# Designing a minibinder against a CHRD domain-containing protein

The target is a CHRD domain-containing protein from unclassified Acidobacteriota.

Target sequence: MKRIAALTCAAALLGGCGSSPTTPTNTQPNTIVFTAQLSAANEVPPITNADANARGTATITFNLTRDAAGTITAATVNFVYNLNGFPAGALIRLSHIHEGAAGVAGGVRIDTGLTPATAITLADGTATNVTFSNVSVKPEDLQLVVAIIANPSNYYFNVHSALNPSGAVRGQLVKQ

Starting binder sequence: MLVYKKKIISKSNIRFFVKIYKLKSGKYKLIILQEKNDELYIDEEWEFDTLGKAKKYIKQFFK

Predicted structure:
Amino acid sequence: MKRIAALTCAAALLGGCGSSPTTPTNTQPNTIVFTAQLSAANEVPPITNADANARGTATITFNLTRDAAGTITAATVNFVYNLNGFPAGALIRLSHIHEGAAGVAGGVRIDTGLTPATAITLADGTATNVTFSNVSVKPEDLQLVVAIIANPSNYYFNVHSALNPSGAVRGQLVKQ
Amino acid sequence: MLVYKKKIISKSNIRFFVKIYKLKSGKYKLIILQEKNDELYIDEEWEFDTLGKAKKYIKQFFK
């Protein structure tokens, strides 16, 4: 080929010879991974009830679609998290990305889709690989994705229990 | 006793219902409900010493 010449050059072939790309190549990553170290001690205010020793880890993967200029035009999010140190039988009812720096409580920005109707019982106070896949970010919220990528420490992952409706474990987002 | 009630649509277009109850203790219980699929779920439940502190939390939560 040019490699493609096999692909396709040319003395005879109909299969096209190396034409150069005519559009800019996007060099920005289309997959961005964050982690969070979850702890009841990170909650605002800190947890003092039976969830006080709860901990966990989260891996949050943004799958991005970009136009030729590199502008994000769509996003989905994958959530995988592990929990331990809860009381046996603890009930996990909601989980979200929230906006807020360490020590600051803030509002929900991205919902995993966990509901109280699909709540997870931690029979032995643990869960592994709790997974929510292909969570779509609404088009009006794509600037939020830009903001999270730019300043992940202003955002936290929060897991809500029945005992702590406002959140039982929390950790700030760290880009990998 | 219910002393505050408001519907708030967050900047991320999530619908919430916010209520504050004055308790016999003199404290204030704040409940924030998230709406999903036409159902309401308790998202936040807190007690505050004053109504002003509860309202300050609401402002921060929806900032």

All structures and mutational effects described here come from computation, and none has been measured in the laboratory.

## Binder strands 3 and 4 and the helix

The first mutant, Gln34Tyr in strand 3 of the binder, is expected to reduce affinity relative to the starting design. Neither protein can be placed reliably on the target, so contacts cannot explain the difference.

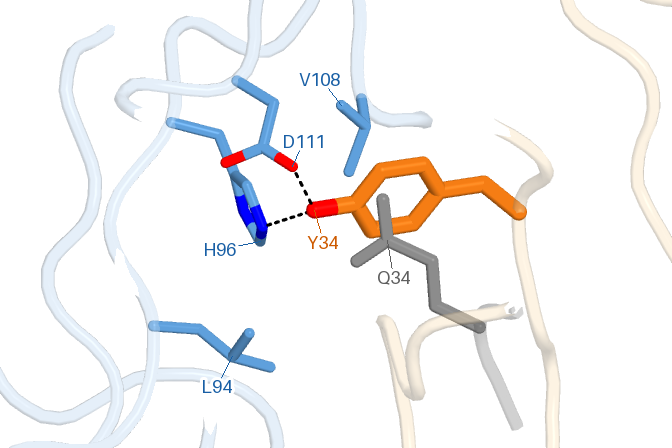
Gln34Tyr is shown with the old side chain in gray, the new one in orange, and target Leu94, His96, Val108 and Asp111 in blue. Dashes in these pictures mark polar contacts in a single prediction; some don't hold up in repeat predictions, and the text doesn't count them.

Gln34Phe is also expected to reduce affinity. It offers the aromatic ring without the hydroxyl group, and the binding mode remains uncertain.

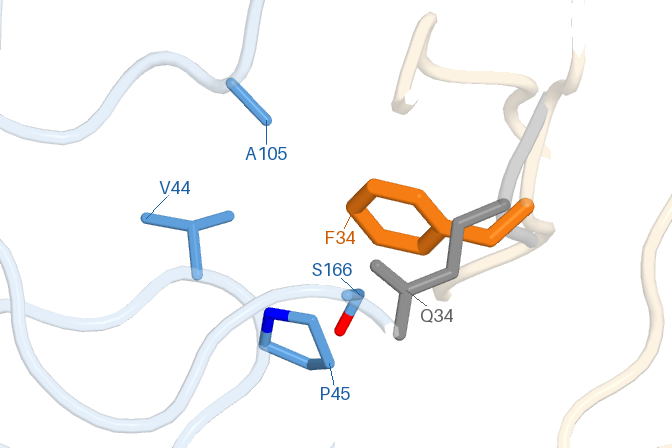
Gln34Phe is shown near target Val44, Pro45, Ala105 and Ser166, with the old binder superimposed on the new pose.

In strand 4, Glu44Asp is predicted to reduce affinity. The side chain keeps its charge and loses a methylene group, but there is no dependable model in which to judge its shorter reach.

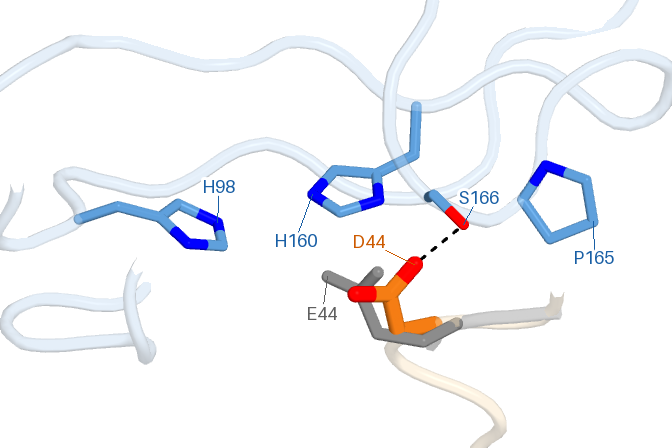
Glu44Asp appears with target His98, His160, Pro165 and Ser166.

Reduced affinity is likewise expected when Glu45Gln in strand 4 is paired with Gln60Tyr in the helix. Removing a charge and adding a ring leaves the binder's placement unresolved.

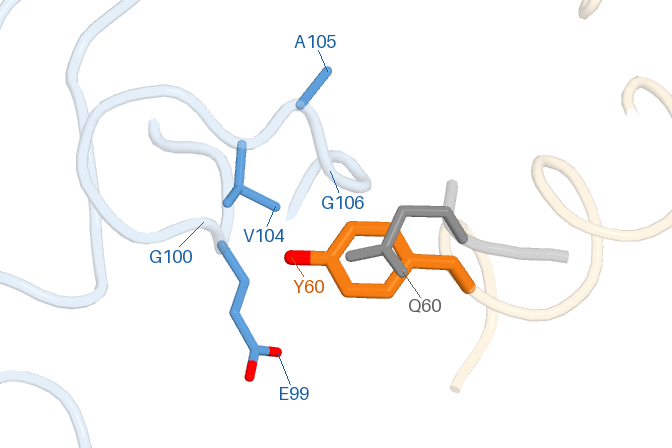
Gln60Tyr is drawn with target Glu99, Val104, Ala105 and Gly106.

Glu44Leu in strand 4 and Phe61Thr in the helix are together expected to reduce affinity. The strand becomes more hydrophobic and the helix less so, again with no trustworthy contacts to interpret.

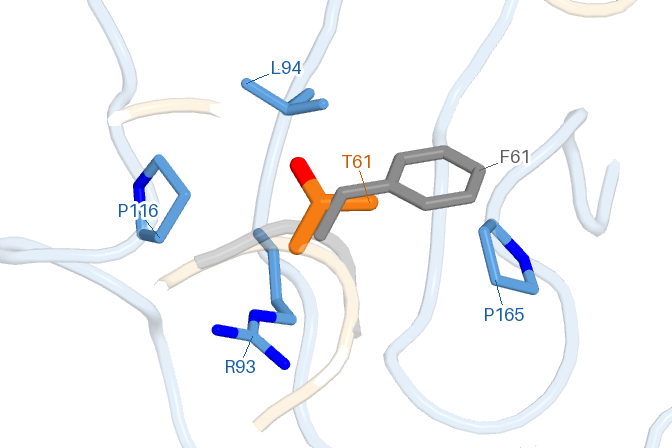
Phe61Thr is shown near target Arg93, Leu94, Pro116 and Pro165, with the old binder overlaid on the new pose.

Asp43His, which exchanges a carboxylate in strand 4 for an imidazole, is predicted to reduce affinity. Its binding mode is also unclear, and the starting sequence remains the best design so far.

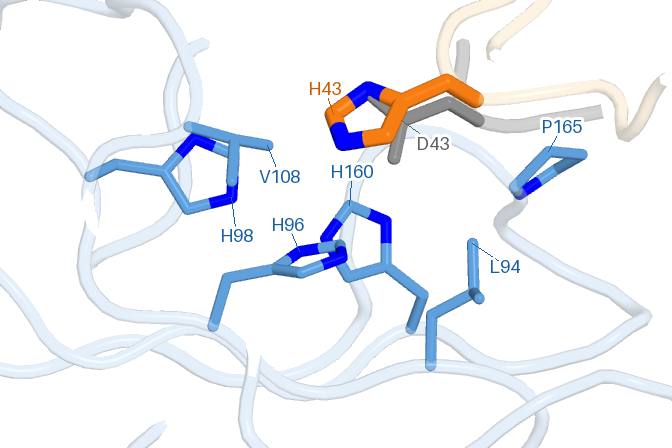
Asp43His appears with target His96, His98, Val108 and His160.

The helix mutation Tyr57Met is expected to enhance affinity. The binder now takes up a credible position, with Met57 resting against target Ala105. A flexible, nonpolar side chain may suit this small hydrophobic loop residue better than a hydroxyl-bearing ring does. This mutant becomes the best design so far.

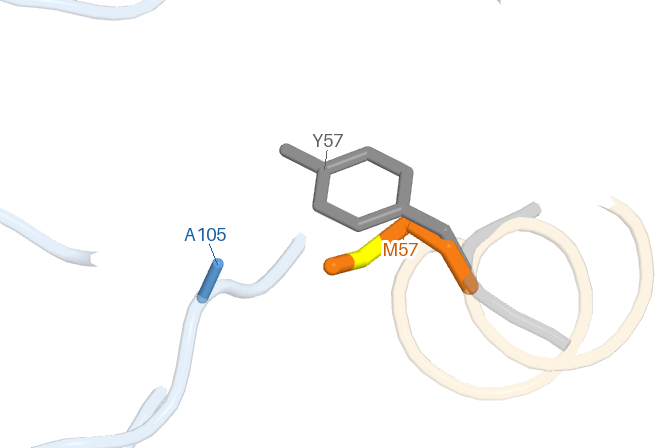
Tyr57Met is shown beside target Ala105.

## The binder's sheet and the loop at position 12

Combining Ile14Met in strand 2 with Trp46Thr in strand 4 is expected to reduce affinity. Met14 keeps the isoleucine's contact with target Val108 and also reaches Arg109. Whereas Trp46 lies against target Ala105 and Ser166, Thr46 touches target Pro45 and hydrogen bonds to Ser166.

Elsewhere, binder Lys36 trades contact with target Thr115 for a hydrogen bond to the Leu114 backbone. Binder Asp43 loses its backbone hydrogen bond to target His160, and binder Glu44 no longer rests against target Ser166. These losses may outweigh the gains, but neither mutation can be blamed alone.

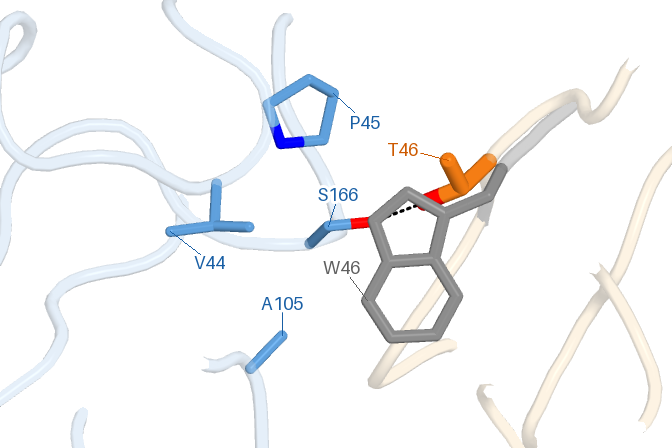
Trp46Thr is drawn with target Val44, Pro45, Ala105 and Ser166.

The strand 4 pair Tyr41Phe and Asp43Leu is expected to reduce affinity greatly. In the best design so far, Tyr41 lies against target Thr115 and Pro116, and the Asp43 backbone bonds to target His160. The mutant has no reliable placement, which suggests that the hydroxyl, the carboxylate or both help to seat this strand.

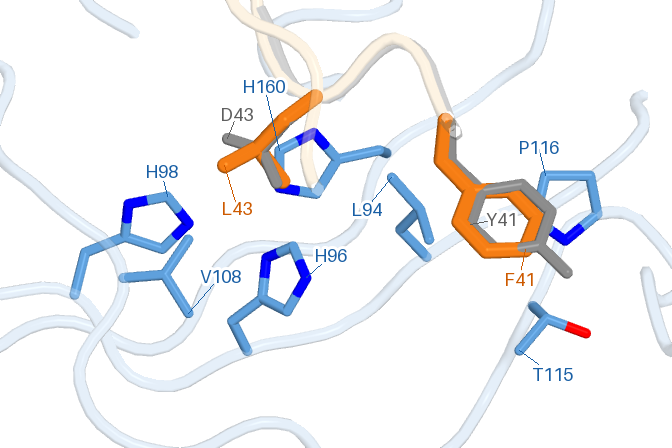
Asp43Leu and Tyr41Phe are overlaid on the earlier design's pose, near target His98, Val108, Thr115, Pro116 and His160.

The next mutant carries Ser12Asn in the loop, Gln34Tyr in strand 3 and Glu44His in strand 4, and is expected to enhance affinity. Ser12 touches and hydrogen bonds to target Arg109, whereas Asn12 bonds to that residue's backbone and reaches target Asp141. Gln34 only grazes target His96 and Asp111, but Tyr34 hydrogen bonds to both and lies against His96 and Val108. His44 stays against target Ser166, bonding to its backbone where Glu44 bonds to the side chain.

Binder Ile14, Phe16 and Lys36 gain contacts with target Arg109, Gly107 and Asp111, respectively. Binder Lys36, Asp43 and Met57 loosen their respective holds on target Thr115, His160 and Ala105. Tyrosine seems well matched to its partly polar, partly hydrophobic site, yet Gln34Tyr alone is unfavorable in the starting design, so any benefit probably depends on the other changes. All three mutations are carried forward.

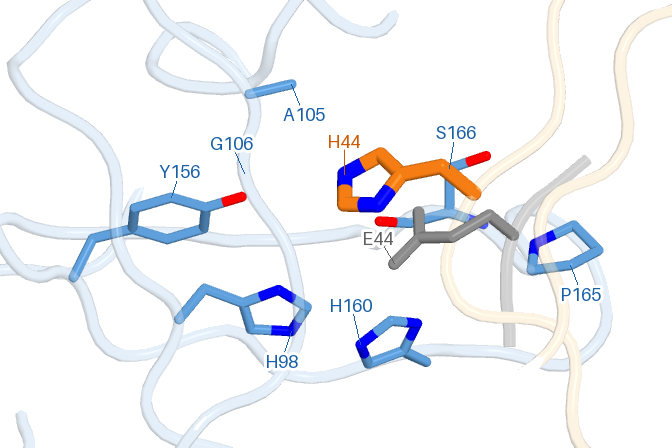
Glu44His appears with target His98, Ala105, Tyr156 and Ser166.

A large reduction in affinity is expected from Ile14Arg in strand 2 together with Glu45Val in strand 4. Ile14 rests against target Val108 and Arg109. Arg14 still leans on Val108 and hydrogen bonds to the backbone of both, but binder Asn12 loses its own bond to the Arg109 backbone. Val45 retains the backbone bond to target Ser166 while giving up the glutamate's contact with Pro165. Competition with Asn12, a positive charge near target Arg109 and the lost proline contact could each contribute.

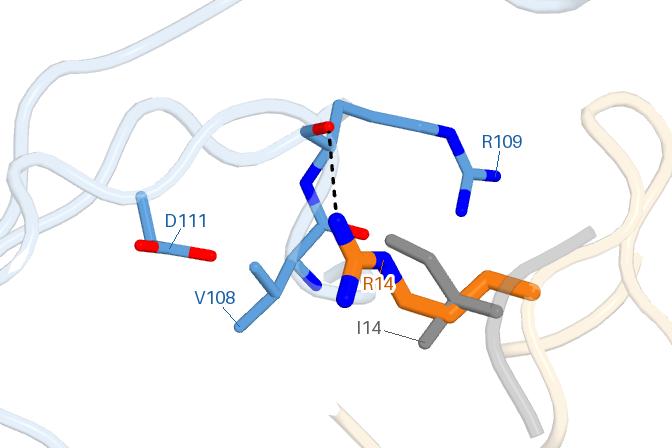
Ile14Arg is shown with target Val108, Arg109 and Asp111.

## The helix and strand 4 against the target's loops

On its own, the helix mutation Gln60Ile is predicted to reduce affinity sharply. Gln60 hydrogen bonds to the backbone of target Ala105, while Ile60 makes no lasting contact with the target. The branched hydrocarbon lacks both the reach and the amide of glutamine, which plausibly explains the cost.

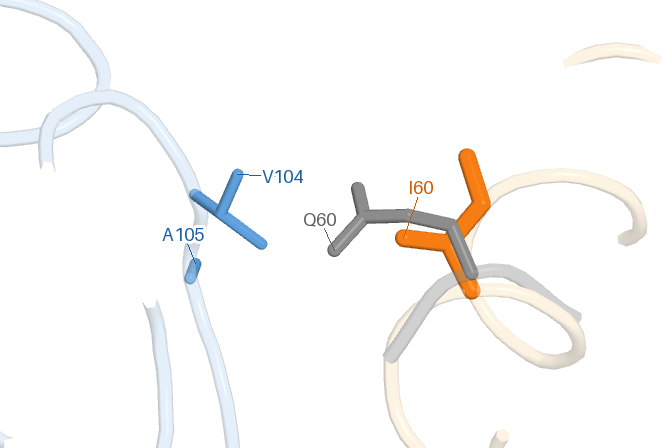
Gln60Ile is drawn beside target Val104 and Ala105.

Tyr41Leu with Glu45Asp, both in strand 4, is expected to reduce affinity greatly. Tyr41 spans target Leu94, Thr115 and Pro116, and Glu45 touches target Pro165 while its backbone bonds to Ser166. With the smaller replacements, the binding mode becomes uncertain. The broad ring, the longer acid or both may be needed to cover these surfaces.

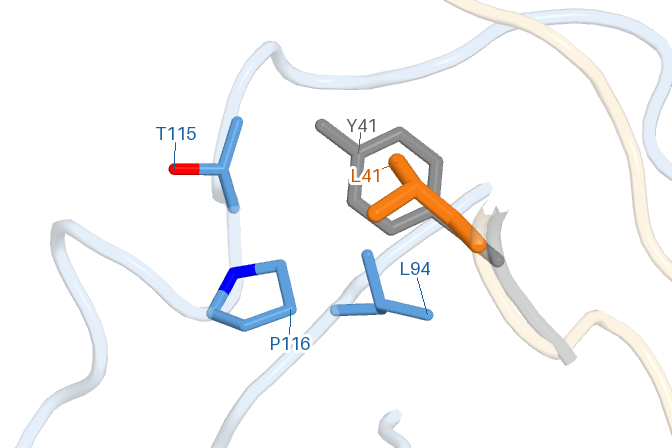
Tyr41Leu appears with target Leu94, Thr115 and Pro116.

Enhanced affinity is expected from Ile8Val in strand 1 combined with Trp46Val in strand 4. Position 8 has no persistent target contact in either form. Trp46 hydrogen bonds to the backbone of target Val44 and touches Ala105, whereas Val46 sits against target Pro45. A compact hydrophobic group suits a proline ring, but Thr46 also reaches Pro45 in an unfavorable mutant, so this contact alone may not explain the gain. Both valines join the best design so far.

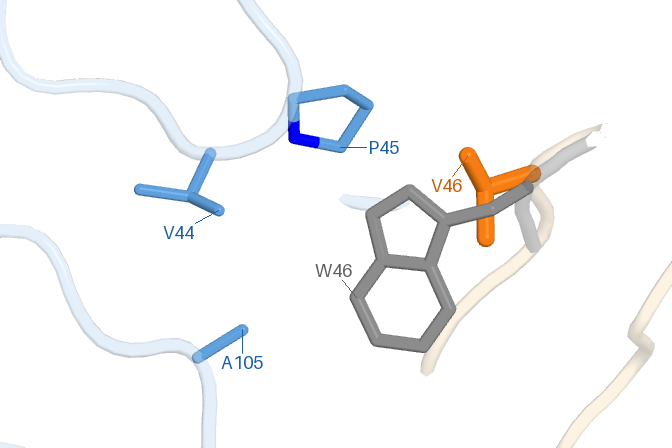
Trp46Val is shown with target Val44, Pro45 and Ala105.

Nearby in strand 4, His44Gln is expected to reduce affinity. His44 presses against target Ser166, but Gln44 only brushes it and target Val44, Ala105, Gly106 and Tyr156. Binder Asp43 also loses a hydrogen bond to target His98. The rigid imidazole probably fills this space better than a flexible amide and may steady its neighbor.

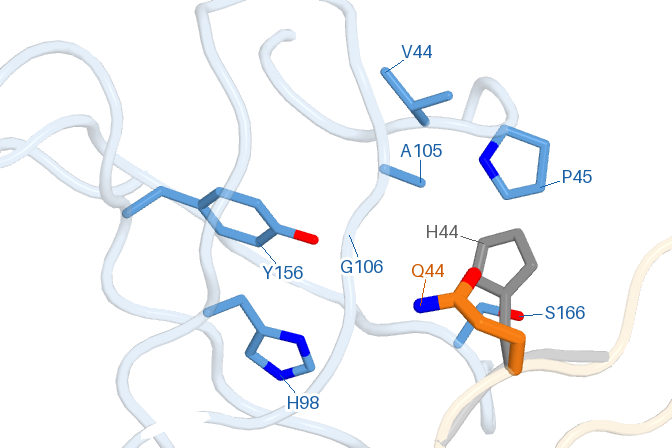
His44Gln is drawn among target Val44, His98, Ala105, Gly106, Tyr156 and Ser166.

## Around target Val104 to Arg109

In the binder's loop, Asn12His is expected to reduce affinity markedly. Asn12 now hydrogen bonds to both the backbone and the side chain of target Arg109 and touches Asp141. His12 lies against target Arg109 and Leu144 without those bonds. Binder His44 gains contact with target Ala105, but binder Ile14 loses target Val108. The small amide appears to supply a bonding geometry that the ring cannot reproduce.

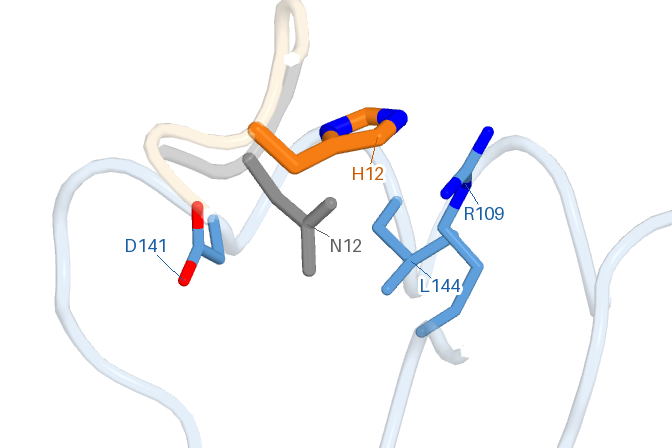
Asn12His appears with target Arg109, Asp141 and Leu144.

A mutant with Asp43Tyr in strand 4 and Gln60Leu and Phe61Ile in the helix is predicted to have greatly reduced affinity. In the best design so far, Asp43 hydrogen bonds to target His98 and the Val108 backbone, and also rests against Val108. Gln60 touches target Val104, and Phe61 covers target Ala105, Gly106 and Gly107. The mutant cannot be positioned with confidence. It may miss the polar groups, or the flat ring that fits over a glycine-rich backbone, but these effects cannot be separated.

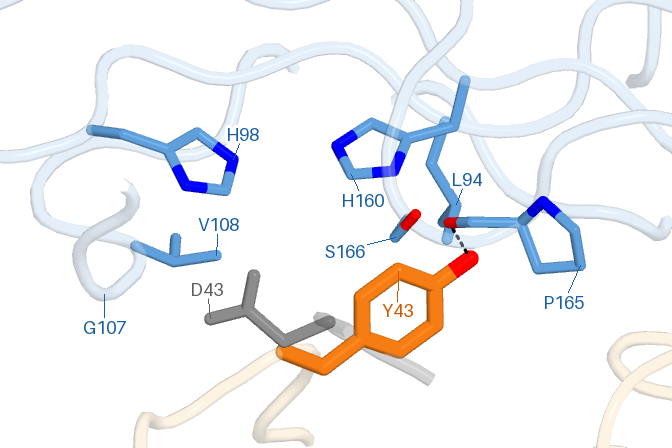
Asp43Tyr is shown with target Leu94, His98, Val108 and His160.

Asn12Ser in the loop, with Glu39Leu and His44Glu in strand 4, is expected to reduce affinity greatly. Ser12 keeps a hydrogen bond to target Arg109 but loses the backbone bond and the Asp141 contact. Glu44 hydrogen bonds to target Ser166 in place of the histidine's packing, and position 39 makes no stable target contact either way. Binder Ile14, Phe16 and Asp43 lose their links to target Arg109, Gly107 and His98, respectively. Because this mutant restores the starting residues at 12 and 44 while keeping Tyr34, it suggests that the tyrosine is not solely responsible for the earlier gain, although Glu39Leu clouds the comparison.

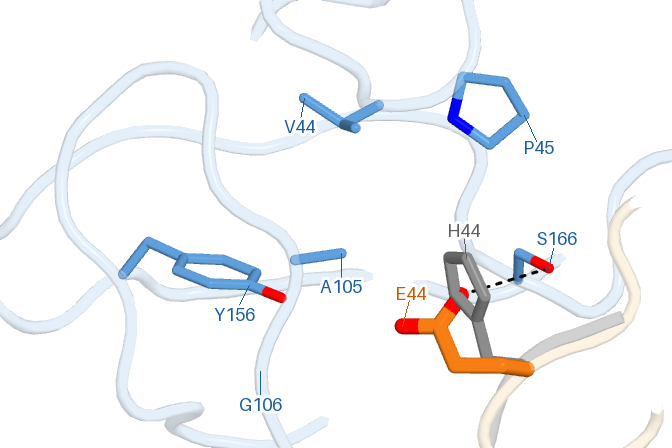
His44Glu is drawn with target Val44, Ala105, Tyr156 and Ser166.

Phe16Asn in strand 2 and Met57Phe in the helix are together expected to enhance affinity. Asn16 gives up the phenylalanine's contact with target Gly107, while Phe57 settles against target Ala105, which Met57 by now only skims. Binder Lys11 and Asn12 come to rest against target Arg109, and Asn12 adds a hydrogen bond to the target Val108 backbone. In exchange, binder Asn12, Ile14 and Asp43 lose their respective links to target Asp141, Arg109 and His98. Firmer helix packing or a better seated loop could explain the gain, and both mutations are kept.

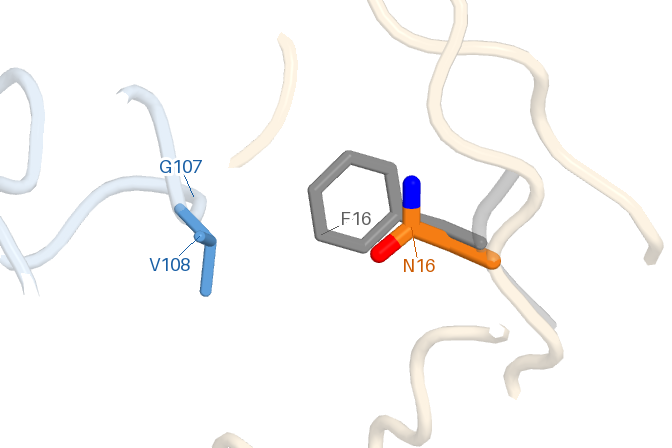
Phe16Asn appears beside target Gly107 and Val108.

## The interface as a whole

This last mutant is the best design overall. It differs from the start by Ile8Val, Ser12Asn, Phe16Asn, Gln34Tyr, Glu44His, Trp46Val and Tyr57Phe. Together these mutations are expected to enhance affinity greatly, and the interface is modelled with confidence.

Final binder sequence: MLVYKKKVISKNNIRNFVKIYKLKSGKYKLIILYEKNDELYIDHEVEFDTLGKAKKFIKQFFK

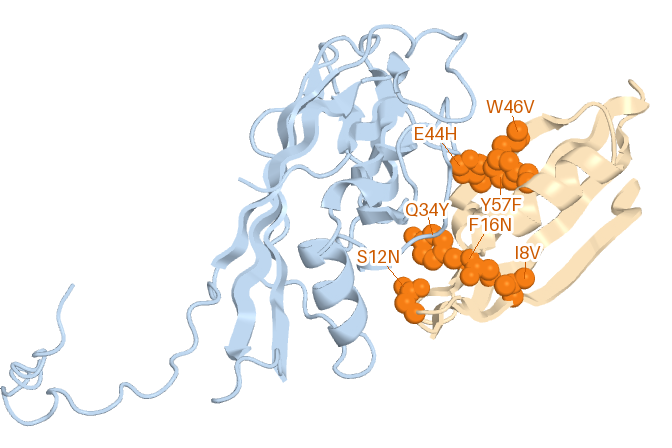
The final complex is shown with the target in pale blue, the binder in pale orange, and side chains that differ from the start as orange spheres.

The predictions favor a binder that follows the target from Val104 to Arg109, covering its small nonpolar residues and hydrogen bonding to its backbone. Single mutations give the clearest evidence. They favor a small amide at binder position 12 for target Val108 and Arg109, glutamine at 60 beside target Val104 and Ala105, and histidine at 44 against target Ser166. They also favor a nonpolar side chain at 57 for target Ala105, a role that phenylalanine fills in the final design.

Other preferences rest on combined mutations and modelled contacts. Binder Phe61 covers target Ala105 to Gly107, Ile14 meets target Val108, and the compact Val46 meets target Pro45. Binder Tyr41 spans target Leu94, Thr115 and Pro116, while Tyr34 bridges target His96 and Asp111, and Glu45 lies along target Pro165 and Ser166. Binder Lys11 and Lys36 form salt bridges with target Glu99 and Asp111, respectively, although Lys11 also sits near the like charge of target Arg109.

The predictions disfavor histidine at binder position 12, glutamine at 44 and isoleucine at 60. With less certainty about the individual cause, they also argue against arginine at 14 and against replacing Tyr41, Asp43, Glu45 or Phe61.